Engineer: The target is the RNA-binding protein KhpA from Bacillaceae: MGQTIELVKTLVKALVEHPEEVHVTEQVQEREVRFRLTVHPEDIRHVIGRRGRTIQAIRTVVAAAMASPGMRIHLEVHQREGVEE

The starting antibody Fv: VH: EVQLQESGPSLVKPSQTLSLTCSVTGDSISSEYWSWIRKFPGNKLEYMGYIGVDGKTRYHPSLKSRISITRDTSKNQYYLQLNSVTTEDTATYYCASTNLRVWGAGTTVTVSS VL: DIVLTQSPATLSVTPGDSVSLSCRASQSAIFILHWYQQKSHESPRLLIKYADFLESGIPSRFSGSGSGTDFTLSINSVETEDFGMYFCQQNYRFPYTFGGGTKLEIK

Computed backbone of the complex, before any changes:
Amino acid sequence: MGQTIELVKTLVKALVEHPEEVHVTEQVQEREVRFRLTVHPEDIRHVIGRRGRTIQAIRTVVAAAMASPGMRIHLEVHQREGVEE
Amino acid sequence: EVQLQESGPSLVKPSQTLSLTCSVTGDSISSEYWSWIRKFPGNKLEYMGYIGVDGKTRYHPSLKSRISITRDTSKNQYYLQLNSVTTEDTATYYCASTNLRVWGAGTTVTVSS
Amino acid sequence: DIVLTQSPATLSVTPGDSVSLSCRASQSAIFILHWYQQKSHESPRLLIKYADFLESGIPSRFSGSGSGTDFTLSINSVETEDFGMYFCQQNYRFPYTFGGGTKLEIK
Repeated sequence: MGQTIELVKTLVKALVEHPEEVHVTEQVQEREVRFRLTVHPEDIRHVIGRRGRTIQAIRTVVAAAMASPGMRIHLEVHQREGVEE
Repeated sequence: EVQLQESGPSLVKPSQTLSLTCSVTGDSISSEYWSWIRKFPGNKLEYMGYIGVDGKTRYHPSLKSRISITRDTSKNQYYLQLNSVTTEDTATYYCASTNLRVWGAGTTVTVSS
Repeated sequence: DIVLTQSPATLSVTPGDSVSLSCRASQSAIFILHWYQQKSHESPRLLIKYADFLESGIPSRFSGSGSGTDFTLSINSVETEDFGMYFCQQNYRFPYTFGGGTKLEIK
């Protein structure tokens, strides 16, 4: 789903203050696609929205764009990590 | 559906190494971050550390001299080693996904002579 | 480290009561604060993520609010299955930390 991941990237980058920190990966399983969104911690609220309204809207748009009946779509938001100690 | 199950000894002597295994089913461990958390007597929870999708780890600063988190992707398992344990390491140990949405059942480890 | 202080330590209520549980952070966690329930002999269960986002499958009588340093978990009309421990957890700055918990018990 190369077109779908680019849609996710475009939507997320438009919502954040640090678009250069946005990374998206996808994992496709039999009946599930998971998009792992990594963003700057201060931007997580912009992507999630109050009570999750924004991330749910993104999921709805992405689900419509995929048009794949029976496929579950998960959007998981994570802050940027990987700093070693 | 993702499920996690801890396994290992329930009793460890002071100064020895505590070794635990988390067996993961329903997902590949290489596609997620995986954590160890422990709950002390008195209901105090401590986030011990994680291993990421690239195999890199991050450890609680108070533990970093004696903790190791590793994985074996062919067995879909990840592991906790805690060296030089004392009675203060007596706790229930949990494995969990990084977002802490899915937790194992927990395994109680007592450190005693 | 961000220290999370939960109050009260114990809350005794009758089923049907509505309650609020407090979690205060020693430094801002902005809104990256999650709530967990743990019943006797069970592992923790995620209830609320990111301060106010209800986890899928969790009853709507649970809600969360707050940002910065002051956070609240609310349970509207407590049911008998709700008794147990409640923990807040910040995931903003490593090391990630948990609150000391609030025990919700039957009066």

How does it sit?

Analyst: Every structure and outcome here is computed from modelled interfaces, not measured. H: and L: mark the antibody's heavy and light chains, each numbered sequentially; target residues have no prefix.

L:Phe31, L:Ile32, L:Tyr50, L:Phe53 and L:Tyr92 cover a largely nonpolar patch running from Pro41 through Ile44 and Ile48 to Ile55. Beside it, L:Asp52 forms a salt bridge with Arg45. H:Tyr50 and L:Tyr96 hydrogen-bond to Glu81 in the target's tail, while H:Glu32 pairs with Arg36.

Engineer: What does H:Tyr50Arg + H:Arg58Lys + L:Tyr50Val do?

Analyst: It is expected to hurt badly. In the starting design, H:Tyr50 holds Glu81, H:Arg58 grazes Val83, and L:Tyr50 lies against Ile44 and Ile48 while hydrogen-bonding to the Val77 backbone. Valine is shorter and has no hydroxyl, a plausible cost, but the variant has no reliable pose to confirm that.

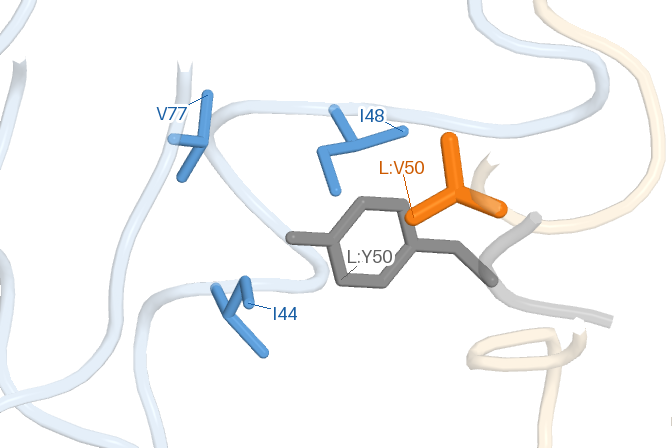
L:Tyr50Val near Ile44, Ile48 and Val77, with the old side chain gray, the new one orange and target residues blue. Throughout, dashed lines are the polar contacts of just the one model drawn; the discussion ignores those that don't recur across predictions.

Engineer: And L:Ile30Met + L:Tyr50Trp?

Analyst: This pair is also expected to hurt heavily, and its placement is uncertain. L:Ile30 only brushes Pro41 and Glu42. Tryptophan keeps an aromatic ring at L:50 in CDR-L2, but may be too bulky against Ile44 and Ile48, and it lacks tyrosine's hydroxyl.

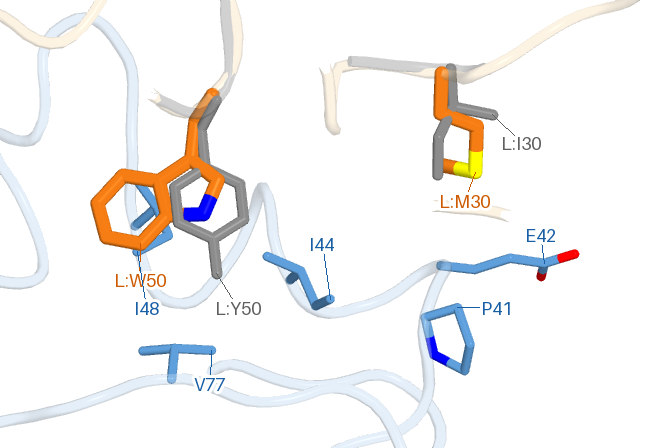
L:Tyr50Trp + L:Ile30Met laid onto the earlier pose, with Pro41, Glu42, Ile44, Ile48 and Val77.

Engineer: How about H:Glu32Asp + L:Tyr96Lys?

Analyst: That is expected to help, and it becomes the incumbent, the best design so far. The shorter aspartate in CDR-H1 keeps the Arg36 salt bridge and no longer sits close to the like-charged Glu76, which may relieve repulsion. L:Lys96 gives up the tyrosine's hydrogen bonds to Gln79 and Glu81 without finding a steady partner. Elsewhere, H:Tyr33 gains Arg80 and the H:Ser31 backbone bonds to Arg36, while L:Tyr92 leaves Pro41. Neither substitution can be credited alone.

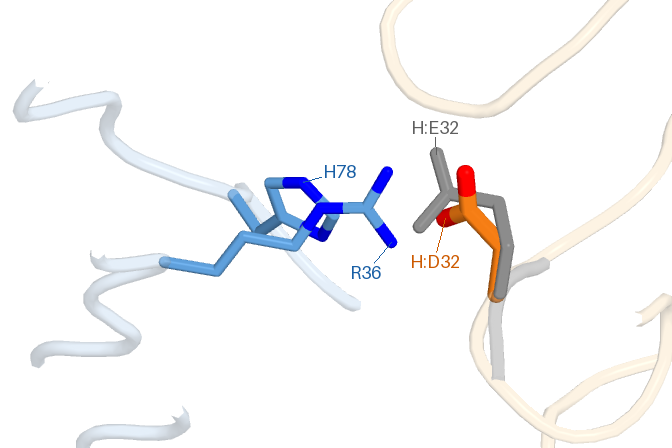
H:Glu32Asp with Arg36 and His78, the old binder laid onto the new pose.

Engineer: From that incumbent, what about L:Ile32Phe + L:Arg93Lys?

Analyst: It is expected to hurt a great deal. In the incumbent, L:Ile32 rests against Gln79, and L:Arg93 in CDR-L3 hydrogen-bonds to the Glu84 backbone. A larger ring or a changed basic group could disturb either contact, but the variant's geometry is too uncertain to tell.

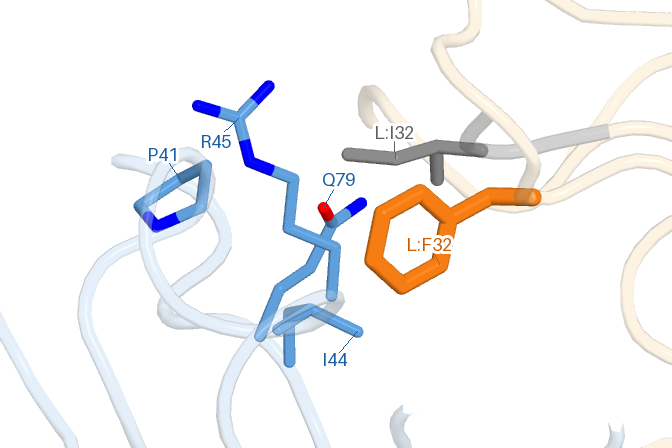
L:Ile32Phe with Pro41, Ile44, Arg45 and Gln79.

Engineer: Suppose the pair is H:Ser30Thr + L:Ile32Phe.

Analyst: Again it is expected to hurt severely, with no dependable pose. H:Ser30 has no steady target contact to lose. Suspicion falls on the phenylalanine shared with the previous step, though neither step tests it alone.

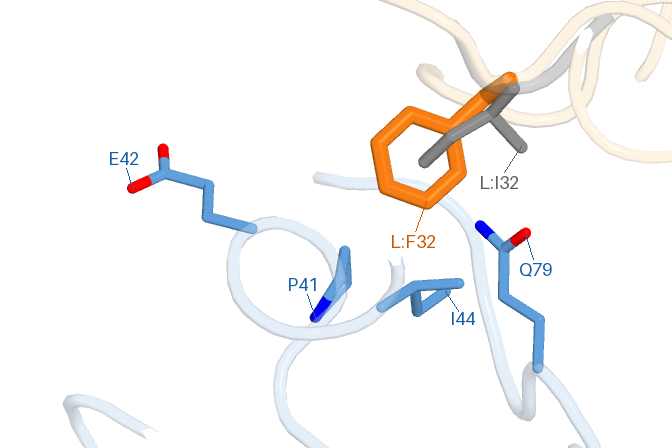
L:Ile32Phe laid onto the earlier pose, with Pro41, Glu42, Ile44 and Gln79.

Engineer: What happens with H:Tyr33Phe + H:Tyr50Arg + L:Asp52Pro?

Analyst: These are expected to hurt greatly. They remove the H:Tyr33 hydroxyl at Arg80, the H:Tyr50 ring at Glu81, and the L:Asp52 carboxylate that pairs with Arg45 and bonds to the Arg51 backbone. Proline may also strain CDR-L2. The complex cannot be modelled reliably, so the blame stays shared.

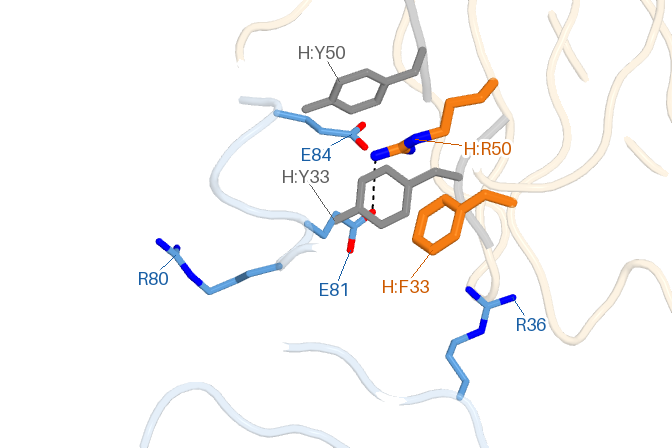
H:Tyr33Phe + H:Tyr50Arg with Arg36, Arg80, Glu81 and Glu84.

Engineer: And H:Tyr50Phe + H:Arg58Ser + L:Ile32Glu?

Analyst: The set is expected to hurt sharply, and no clear placement emerges. Phenylalanine cannot keep H:Tyr50's hydrogen bond to Glu81, and serine cannot replace H:Arg58's salt bridges with Glu81 and Glu84. Glutamate replaces a nonpolar contact at Gln79. Removing a positive charge and adding a negative one probably suits this acidic tail poorly.

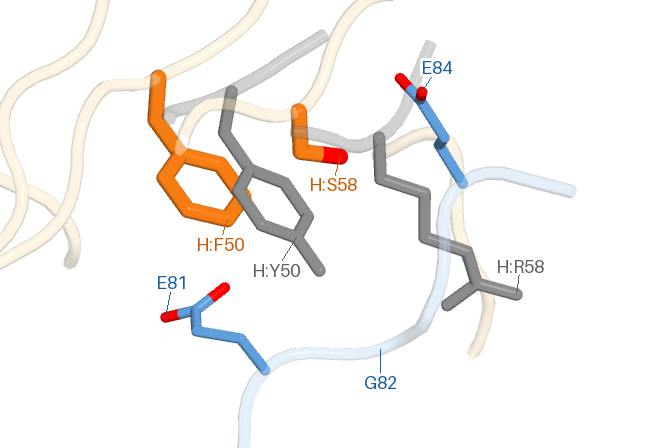
H:Arg58Ser + H:Tyr50Phe with Glu81, Gly82 and Glu84.

Engineer: What about L:Ile30Lys + L:Ile32Phe?

Analyst: This combination is expected to help and becomes the incumbent. Where isoleucine meets only Gln79, L:Phe32 reaches Ile44, Gln79 and Val83, apparently linking the nonpolar patch to the tail. L:Lys30 trades a faint touch on Pro41 for no steady contact. H:Asn99 gains Gln79, and H:Tyr33 moves from Arg80 to Glu81.

So the phenylalanine's effect seems to depend on its partner substitution. The contacts don't explain why this pairing fares better than the earlier two.

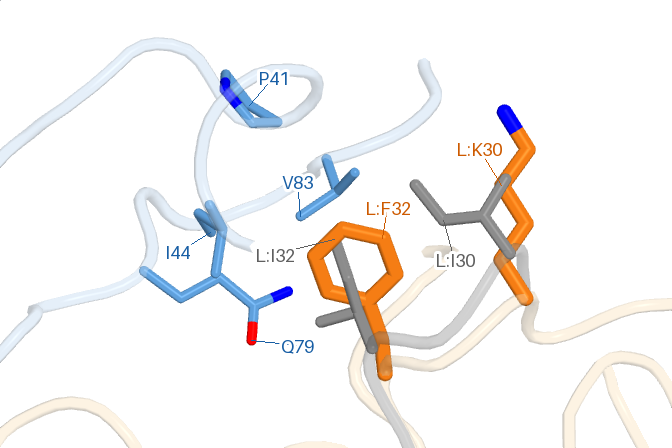
L:Ile32Phe + L:Ile30Lys with Pro41, Ile44, Gln79 and Val83.

Engineer: How does H:Ser31Met + H:Asp32Glu + L:Phe31Val compare with that?

Analyst: It is expected to hurt badly. In the incumbent, H:Ser31 and H:Asp32 both engage Arg36, the aspartate also bonds to His78, and L:Phe31 covers Ile44 and Arg45. Methionine lacks the hydroxyl, glutamate moves the charge outward and valine offers less surface. Any could matter, and there is no trustworthy pose to separate them.

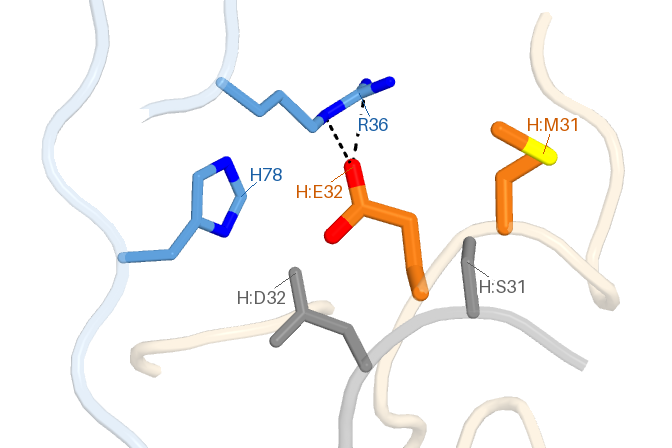
H:Asp32Glu + H:Ser31Met with Arg36 and His78.

Engineer: And H:Thr98His + L:Phe32Ala?

Analyst: That is expected to hurt. Histidine in CDR-H3 lies against His78, as threonine does. Alanine, however, only skims Pro41 and Gln79, losing the ring's reach to Ile44 and Val83. The pose shifts: L:Lys30 meets Glu42, but H:Asp32 loses its bond to His78 and H:Asn99 its packing against Gln79. The missing ring is the likelier cause.

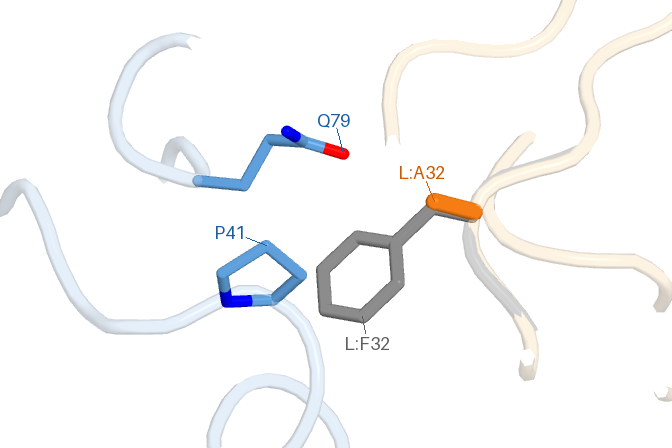
L:Phe32Ala with Pro41 and Gln79, the old binder laid onto the new pose.

Engineer: What comes of H:Tyr33Asn + H:Arg58Lys + L:Phe53Ser?

Analyst: Together they are expected to hurt. L:Phe53 in CDR-L2 lies across Ile48, Arg51, Gly52 and Ile55, where glycine's lack of a side chain leaves room for a ring. Serine hardly reaches that surface. H:Asn33 keeps only a trace of the Glu81 contact, H:Lys58 loses arginine's slight touch on Gly82 and Glu85, and H:Asn99 lets go of Gln79. Lost aromatic packing is a reasonable explanation.

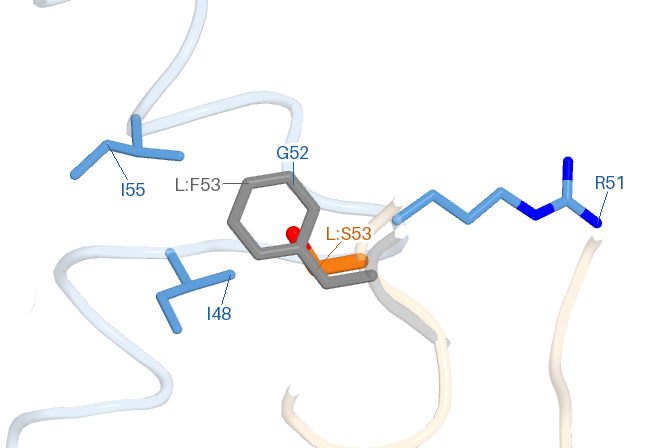
L:Phe53Ser with Ile48, Arg51, Gly52 and Ile55.

Engineer: What if it is L:Tyr50Leu + L:Lys96Tyr?

Analyst: The pair is expected to hurt heavily, leaving the pose unresolved. In this incumbent L:Lys96 forms a salt bridge with Glu81, which the original tyrosine cannot do. L:Tyr50 fits against Ile44, Ile48 and Gln79, and leucine keeps the nonpolar character without the flat ring or hydroxyl. Both losses may count.

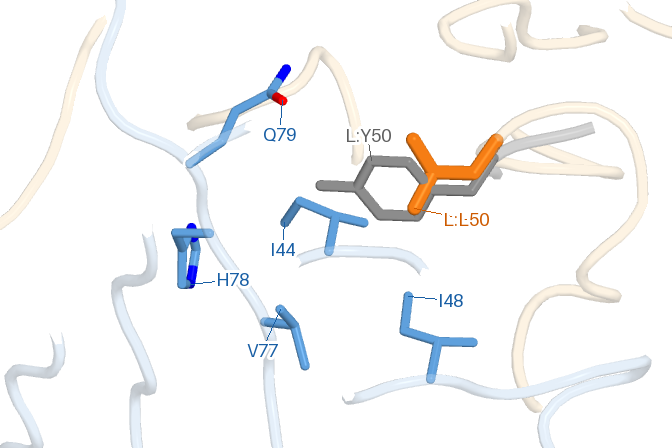
L:Tyr50Leu with Ile44, Ile48, Val77, His78 and Gln79.

Engineer: And H:Tyr50Phe + L:Phe53Ser?

Analyst: This is expected to hurt as well. H:Phe50 does not hold tyrosine's contact with Glu81, and L:Ser53 again leaves the surface around Ile48 and Gly52 mostly uncovered. Neighbouring L:Asp52 loses a salt bridge with Arg50, though L:Tyr50 regains its bond to the Val77 backbone. Both steps with serine here suggest a preference for the ring, without isolating it.

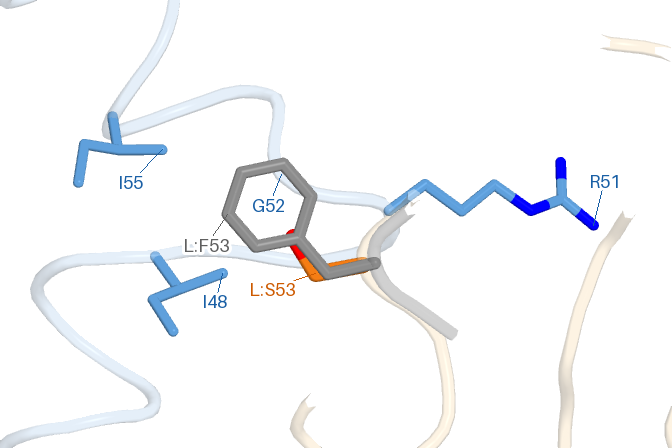
L:Phe53Ser beside Ile48, Arg51, Gly52 and Ile55.

Engineer: What does H:Ser30Thr + H:Arg101Gly + L:Arg93Lys do?

Analyst: It is expected to help greatly and becomes the incumbent. H:Arg101 pairs with Glu76 but also sits near the like-charged Arg34, and glycine removes both interactions. H:Thr30, like serine, makes no steady contact, and L:Lys93 keeps arginine's contact with Glu84.

Around them, H:Tyr33 regains Arg80, framework H:Tyr47 meets Glu81, and H:Thr98 leaves His78 to hydrogen-bond with Glu81, while H:Asp32 loses its Arg36 salt bridge. Removing the arginine may let the heavy chain settle around the tail, but that is inference. The other two substitutions each appeared in a much weaker variant earlier, so context seems to matter.

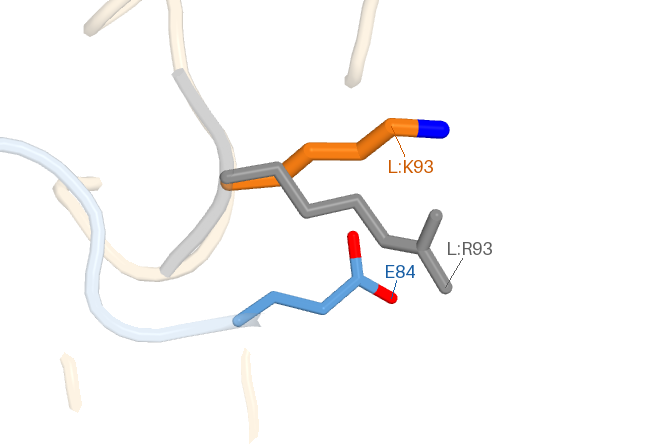
L:Arg93Lys with Glu84.

Engineer: And H:Tyr33Phe + L:Asn91Thr?

Analyst: That is expected to hurt, so the incumbent stays. H:Phe33 keeps Glu81 but loses Arg80. Asparagine at L:91 in CDR-L3 bonds to Gln79, Glu81 and the Gly82 backbone, whereas the shorter threonine bonds only to Gln79. H:Tyr47 and H:Thr98 also lose Glu81, suggesting that the network around this glutamate loosens as a unit.

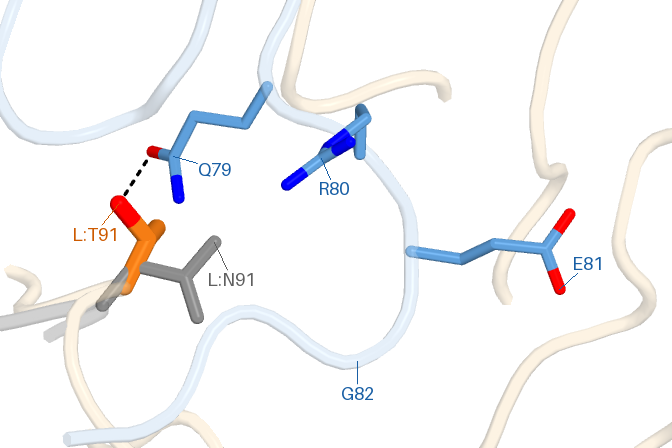
L:Asn91Thr with Gln79, Arg80, Glu81 and Gly82.

Engineer: Which design comes out best overall?

Analyst: The one carrying H:Ser30Thr + H:Glu32Asp + H:Arg101Gly + L:Ile30Lys + L:Ile32Phe + L:Arg93Lys + L:Tyr96Lys. It is predicted to bind far better than the start, with a confidently modelled interface.

Its sequence: VH: EVQLQESGPSLVKPSQTLSLTCSVTGDSITSDYWSWIRKFPGNKLEYMGYIGVDGKTRYHPSLKSRISITRDTSKNQYYLQLNSVTTEDTATYYCASTNLGVWGAGTTVTVSS VL: DIVLTQSPATLSVTPGDSVSLSCRASQSAKFFLHWYQQKSHESPRLLIKYADFLESGIPSRFSGSGSGTDFTLSINSVETEDFGMYFCQQNYKFPKTFGGGTKLEIK

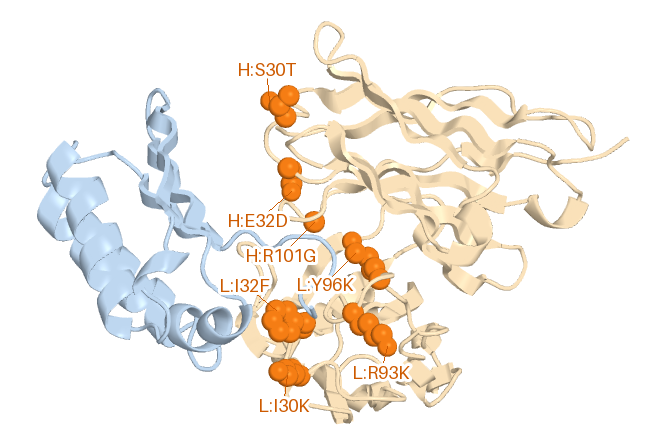
The whole final complex, with the target pale blue, the binder pale orange and side chains that differ from the start as orange spheres.

Engineer: So what does this target want from a binder?

Analyst: The predictions favor aromatic cover over the helical patch from Pro41 to Ile55, supplied by L:Phe31, L:Tyr50 and L:Phe53, with L:Phe32 bridging to Gln79 and Val83. They favor acidic partners for the nearby arginines: L:Asp52 for Arg45 and, in the final pose, H:Asp27 for Arg36.

In the tail, Glu81 is the hub. The favored arrangement gives it a positive charge from L:Lys96, hydrogen bonds from L:Asn91 and H:Thr98, and tyrosine walls at H:33, H:47 and H:50. H:Asn99 holds Gln79, while L:Tyr92 pairs backbone to backbone with Val83 and Glu84.

The predictions argue against shrinking the interface rings, replacing either Tyr50, stripping polar partners from Glu81, and probably leaving like charges near Glu76 or Arg34. Since every substitution came in company, these preferences are best supported in the combinations where they appear.